# A nanobody against a TetR family regulator, mutation by mutation

The target is a TetR family transcriptional regulator from Micromonosporaceae: MTKLGDLIRALADADWDHVDALVDELDRANWEDGLQVVGAAFAVAVNRRFGPGTTPADVARYVSSARANYHDGSALPALEMEGLIRAAIGEPELADNIPPAVALGVEVFILGQLLQDAHLMPEQLDEFIAEAERTAAEYR

The starting binder is a 115-residue nanobody (VHH): QLQLVESGGGLVQAGGSMRLSCAASRNILFDRMGWHRQAPGKQRELVAKITIFQTNYADSVKGRFTISRDNTKNTVYLQMNSLKVEDTAVYYCAAKALFESDLYWGQGTQVTVSS

Predicted complex (target, then binder):
Amino acid sequence: MTKLGDLIRALADADWDHVDALVDELDRANWEDGLQVVGAAFAVAVNRRFGPGTTPADVARYVSSARANYHDGSALPALEMEGLIRAAIGEPELADNIPPAVALGVEVFILGQLLQDAHLMPEQLDEFIAEAERTAAEYR
Amino acid sequence: QLQLVESGGGLVQAGGSMRLSCAASRNILFDRMGWHRQAPGKQRELVAKITIFQTNYADSVKGRFTISRDNTKNTVYLQMNSLKVEDTAVYYCAAKALFESDLYWGQGTQVTVSS
Repeated sequence: MTKLGDLIRALADADWDHVDALVDELDRANWEDGLQVVGAAFAVAVNRRFGPGTTPADVARYVSSARANYHDGSALPALEMEGLIRAAIGEPELADNIPPAVALGVEVFILGQLLQDAHLMPEQLDEFIAEAERTAAEYR
Repeated sequence: QLQLVESGGGLVQAGGSMRLSCAASRNILFDRMGWHRQAPGKQRELVAKITIFQTNYADSVKGRFTISRDNTKNTVYLQMNSLKVEDTAVYYCAAKALFESDLYWGQGTQVTVSS
């Protein structure tokens, strides 16, 4: 049972109390690879959601919808959200100027949204977690 | 590297309202922000918390207090309505970034509720 796997399950279930507890636990353990591991999970989720032929307009429409559904949507940084999604699907330079703390926050938020939208069965969620962990290990 | 400055405290009659502000030195959208309070002779307790995902309140203030955030001003608010004498305390703003161990505190602001 991995810390990333636990976080992914809590995000998928919108179990925010559990997400908070896991973040507190990871903070105390000084989770060194958090940005990289979360980034890998984010990239896997994004590439599953956005197939070949996705346009910048498709990404902008998704971000606009996510901001409209959030109670304080104007606070969500639209350009960074679009940039991180597009970076994950083929334009990596779009992430170059995004501060790491902003990238981490956006990635966690969007990862949660994508996991909840996907409605994965337990076996599919296990497979997602395995792919995210494998992807994270490849960047080491 | 994060500074927090509270303001808005003072004297108020029971049943009254007051709004506290916490100005942060940087953008705090993705930080876990909270208000804590410490009454005389008591331990500091969490009053309200706001994250990108949710807000949470202590049972003693639910329905009376509202935490909110204005990200254009890097400011967190605590709106306190229907104040009671037992709400008298020093109120502290706190912040913790995602996946970081550092907890940042403001200097505190006194709220005194008179009967």

Numbering runs sequentially along each chain and follows no antibody scheme. The site is mostly helical, with an acidic stretch formed by target D17, D20, D24 and D27. In the starting complex, binder R32, K49 and K96 make salt bridges along this stretch, and each CDR also finds some nonpolar surface. CDR1 meets the target's A75–P77 loop and the helix carrying V102, G105 and V106. CDR2 places F53 among target L11, W16, V108 and F109, while CDR3 reaches toward target V23, W31 and L104.

All structures and changes in binding described here come from computation, and none has been measured. Each variant is built on the running best and compared with it.

## CDR1 at the target's A75 loop

The first variant is L29I, in CDR1, where the leucine rests against target A75 and L76. Predicted binding is improved, and L29I becomes the running best.

The isoleucine keeps A75, while binder F30 takes over the contact with L76. Binder N27 gains a hydrogen bond to the A75 backbone, and binder F99 reaches target P100. Against that, CDR3 loses the salt bridge from K96 to target D24 and the contact from L98 to target V23. The β-branched side chain may seat CDR1 more favorably, with the benefit appearing in its neighbors.

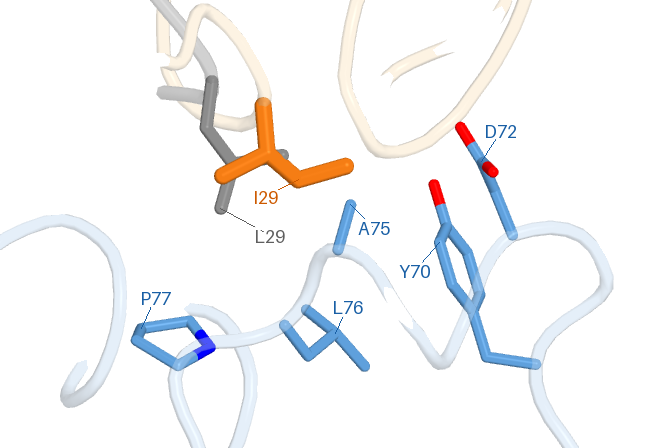
L29I beside target Y70, D72, A75, L76 and P77, with the old side chain in gray, the new one in orange and target residues in blue. Here and below, any dashes link polar atoms that lie close in one sampled model; some don't hold up in repeat predictions, and the text doesn't count them.

## The edges of CDR1 and CDR3

M33I changes a CDR1 methionine that has no consistent contact with the target. Predicted binding is essentially unchanged, so the running best keeps M33. The isoleucine does not engage the target either, and this exchange of hydrophobic residues seems to matter little to the interface.

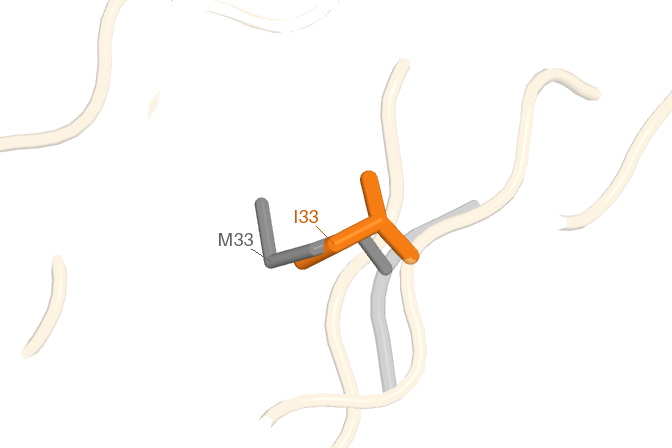
M33I in the binder, with no target residue near enough to be drawn.

In CDR3, S101E replaces a serine that also makes no lasting contact. The variant scores above the running best and takes its place.

The glutamate finds no regular partner on the target. What appears is in CDR2, where binder T51 now lies against target D20 and hydrogen-bonds to it. A small shift in how the nanobody sits could be responsible, but the contacts do not explain how the glutamate would cause one.

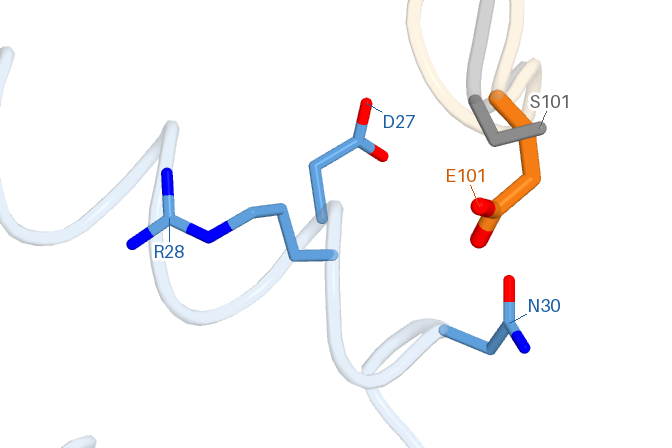
S101E in the binder, shown with target D27, R28 and N30.

## CDR1 and CDR2 around target Y70 and W16

I29F puts an aromatic ring where the binder's isoleucine touches target A75. Predicted binding is much weaker, and I29 stays.

The phenylalanine itself reaches more of the target, touching Y70, A75 and L76. However, binder N27 loses its hydrogen bond to the A75 backbone, and target Y70 loses both its packing with binder I52 and a hydrogen bond from framework R69. The ring probably crowds this corner, gaining its contacts at the expense of those around it.

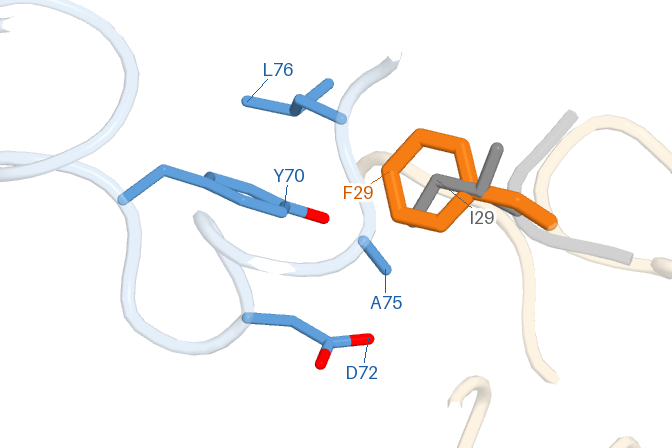
I29F with target Y70, D72, A75 and L76.

Next is I52L/Q54N, in CDR2. Binder I52 lies against target Y70 and F109 and makes a backbone hydrogen bond to Y70. Binder Q54 rests on target W16 and hydrogen-bonds to its backbone, as well as to D17 and D20. This variant is expected to be a stronger binder, and both mutations are carried forward.

L52 preserves the isoleucine's contacts. The shorter N54 still touches W16 and bonds to D17, but gives up the hydrogen bonds to D20 and the W16 backbone, which therefore appear dispensable here. The contacts offer no clear reason for the gain, and it cannot be assigned to either mutation alone.

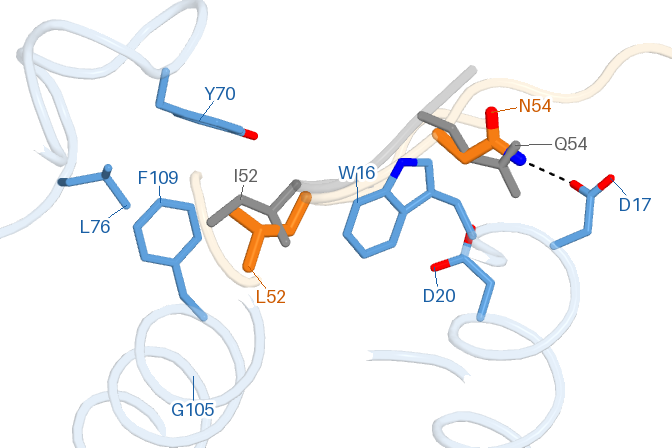
I52L/Q54N with target W16, D17, D20, Y70 and F109 among the residues drawn.

## The acidic helix and the base of CDR3

T51K brings a positive charge to the CDR2 position where threonine touches target D20 and hydrogen-bonds to it. Predicted binding is sharply reduced, and the mutation is dropped.

The lysine still touches D20, but without the hydrogen bond. Binder R32 leaves its salt bridge with target D27 and instead engages the side chain and backbone of D20, while binder L98 comes against D27. In CDR2, L52 loses target F109 and N56 loses a hydrogen bond to target D17. Although the charge suits an acidic surface, the long side chain seems to disrupt a polar network that accommodates threonine well.

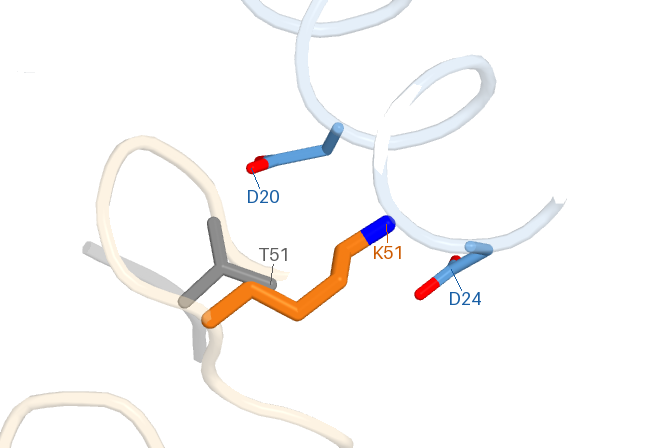
T51K with target D20 and D24.

D102G removes an acidic side chain near the end of CDR3, one with no persistent partner on the target. The variant scores about level with the running best, which retains D102. Glycine makes no regular contact either, so neither the lost charge nor the added backbone freedom has an evident net effect.

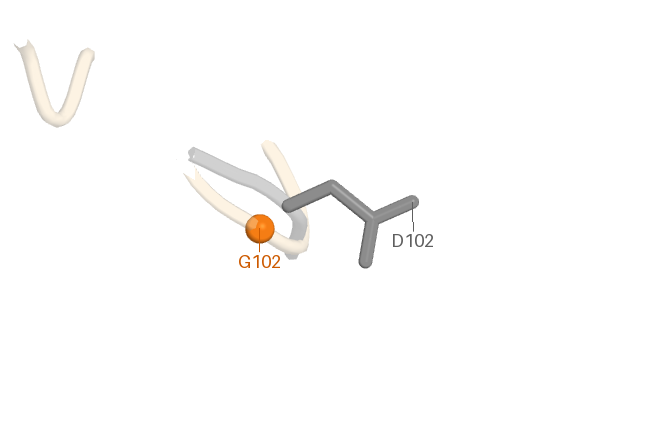
D102G in the binder, with no target residue within drawing range.

## CDR1 between the target's loop and helix

I29F is now tested with the revised CDR2 in place, a background in which binder I29 leans on target Y70. It scores far below the running best and is set aside.

The ring again spans target Y70, A75 and L76. The hydrogen bonds from binder N27 to the A75 backbone and from binder R69 to Y70 again disappear, which supports the idea that phenylalanine is too bulky here.

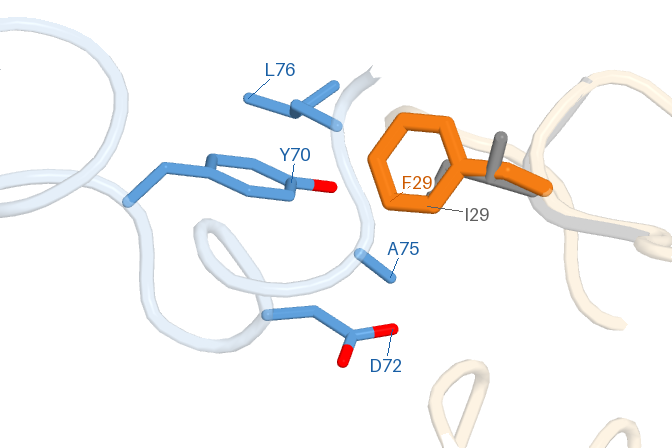
I29F in the revised background, with target Y70, D72, A75 and L76.

At the adjacent position, F30T replaces a ring that bridges target L76 and P77 in the loop and V102, G105 and V106 in the helix. The result is expected to be a much weaker binder, so F30 remains.

Threonine only grazes target A101, V102 and G105. Binder I29 picks up target L76 and binder L98 picks up target D27 and A101, while framework R69 loses its bond to target Y70. Most likely a small, polar side chain cannot cover the nonpolar surface that the ring buries. Target G105, having no side chain, plausibly leaves a hollow that takes a large residue to fill.

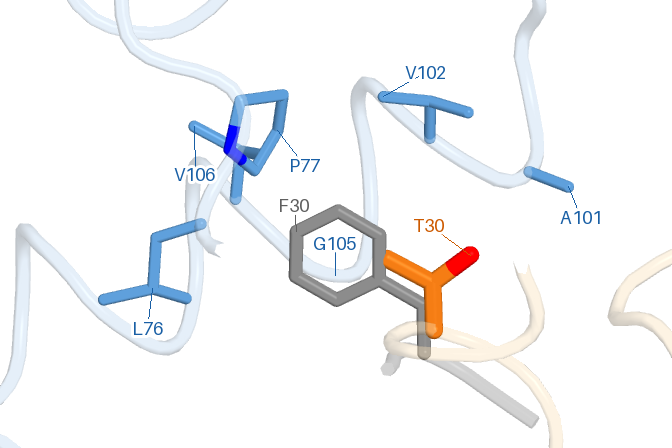
F30T with target L76, P77, A101, V102, G105 and V106.

## The nonpolar patches at target Y70 and W31

L52V/F99L shrinks a side chain in each of CDR2 and CDR3. Binder L52 contacts target Y70 and F109, with a backbone hydrogen bond to Y70. Binder F99 sits among target W31, L35, P100, A101 and L104, with a backbone hydrogen bond to D27. Predicted binding is stronger, and this variant becomes the running best.

V52 keeps the same partners, and L99 keeps all but A101. Binder R32 now also lies against target D27, while binder F30 loses target V102. The smaller residues may fit much the same surfaces with less strain, although their separate effects are unknown.

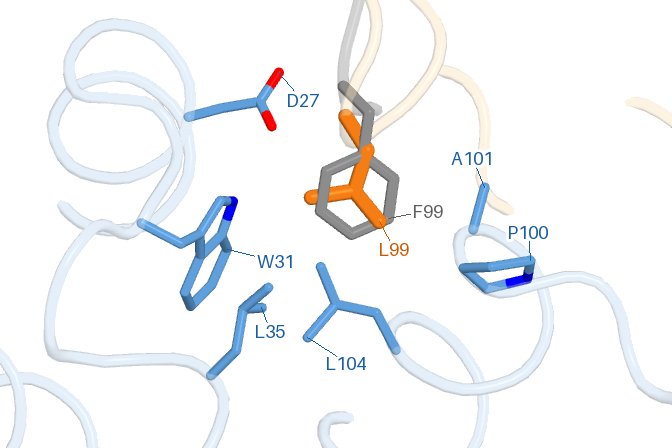
F99L with target D27, W31, L35, P100, A101 and L104.

I29F comes up on this new background, where the isoleucine touches both target Y70 and A75. Predicted binding is reduced, and the running best keeps I29.

Phenylalanine contacts target Y70, A75 and L76 as before, but the only loss elsewhere is the packing of binder R32 against target D27. The nearby hydrogen bonds survive, which may be why the penalty is smaller this time. Their loss cannot be the whole explanation, then, and the ring itself probably fits less well than isoleucine.

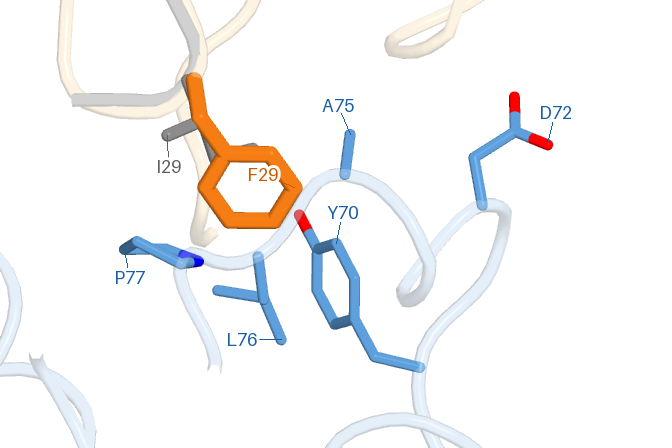
I29F with target Y70, D72, A75, L76 and P77.

L99V shortens the CDR3 leucine, which nestles against target W31, L35, P100 and L104 and bonds through its backbone to D27. This variant scores below the running best and is not kept.

Valine retains the backbone hydrogen bond but loses all of that packing. Phenylalanine and leucine both reach the patch, so the likely requirement is length: valine branches close to the backbone and stops short.

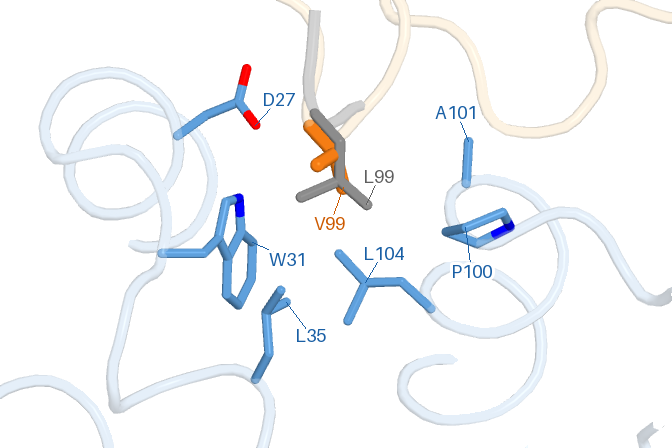
L99V with target D27, W31, L35, P100, A101 and L104.

## CDR2 at target D20

T51K is tried with V52 and L99 present, the threonine still touching and hydrogen-bonding to target D20. Predicted binding is weaker, and T51 stays.

This time the lysine lies along target D20 and D24 and forms a salt bridge with D24. Binder F53 also gains packing and a backbone hydrogen bond with D20. Yet the threonine's hydrogen bond is gone, binder R32 loses both its salt bridge and its packing with target D27, and binder I29 trades target Y70 for L76. In both backgrounds lysine costs the R32–D27 pair, which suggests that it competes with a positive charge already well placed.

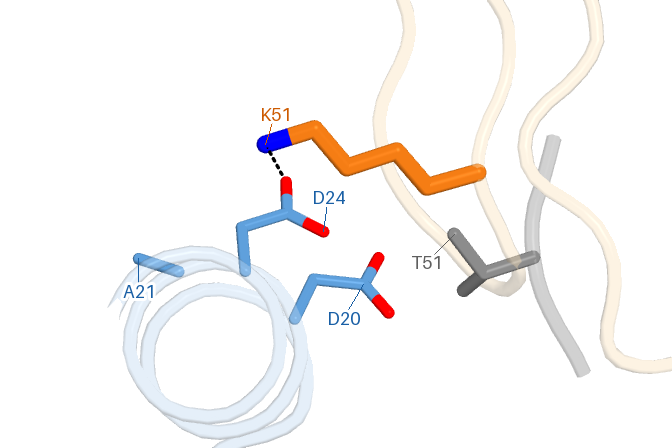
T51K with target D20, A21 and D24.

## CDR1 and CDR3 along the target's G105 helix

In F30P/A97M, the original phenylalanine contacts target L76, P77, G105 and V106, while the CDR3 alanine only brushes target D27. Predicted binding is greatly reduced, and neither mutation is retained.

Proline touches target V102 and G105 but no longer reaches the loop, and methionine remains at the fringe of D27. Binder N27 loses its bond to target A75, and binder I29 and R32 lose their packing with target Y70 and D27, respectively. A new salt bridge from binder K49 to target D24 and a contact from binder L98 to D27 do not compensate. Given F30T, loss of the ring is a reasonable suspect, and proline may also distort CDR1, but a contribution from A97M cannot be excluded.

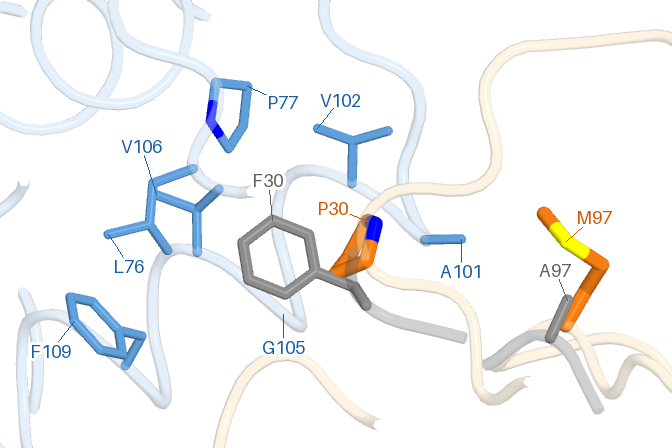
F30P/A97M with target L76, P77, A101, V102, G105, V106 and F109.

I29T/L98I alters the CDR1 isoleucine that contacts target Y70 and A75, together with the CDR3 leucine that contacts target L104. The pair scores far below the running best, which stays as it is.

T29 touches A75 and hydrogen-bonds to its backbone, but loses Y70. I98 keeps L104 and adds target W31 and A101, while binder K96 loses its salt bridge with target D27. Reduced nonpolar contact at position 29, a disturbed CDR3, or both could account for the drop; this variant does not separate them.

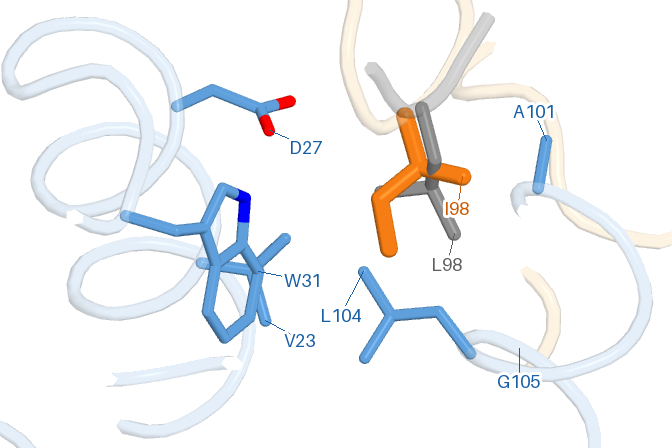
L98I with target V23, D27, W31, A101, L104 and G105.

## The whole interface

The overall best design is L29I/I52V/Q54N/F99L/S101E relative to the start. It is expected to be a much stronger binder than the starting nanobody, and its interface is predicted with confidence.

Its sequence is: QLQLVESGGGLVQAGGSMRLSCAASRNIIFDRMGWHRQAPGKQRELVAKITVFNTNYADSVKGRFTISRDNTKNTVYLQMNSLKVEDTAVYYCAAKALLEEDLYWGQGTQVTVSS

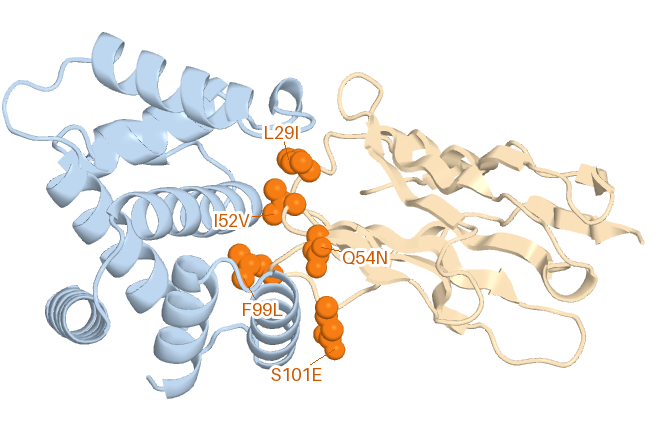
The final complex, with the target in pale blue, the binder in pale orange and side chains that differ from the start as orange spheres.

The predictions favor hydrophobic side chains sized to each patch. In CDR1, that means isoleucine at 29 against target Y70 and A75, and a large ring at 30 between the target's loop and the G105 helix. In CDR2, valine at 52 is enough to reach target Y70 and F109. Binder F53, which is never varied, occupies the patch formed by target L11, W16, V19, V108 and F109. In CDR3, L98 meets target L104, and position 99 needs about the reach of leucine to contact target W31, L35, P100 and L104.

Around these, the favored design keeps a polar network. Binder R32 pairs with target D24 and D27, and K96 with D27, while the short, neutral T51, N54 and N56 bond to target D20 or D17. Binder N27, R69 and N71 hold the target loop at A75, Y70 and D72, respectively. Glutamate is favored at binder 101 for no clear structural reason, and the mutations tried at 33 and 102 make little difference.

The predictions argue against phenylalanine at 29, losing the ring at 30, lysine at 51 and valine at 99, as well as the I29T/L98I combination. On this target, an added contact or a complementary charge is best judged together with what it displaces.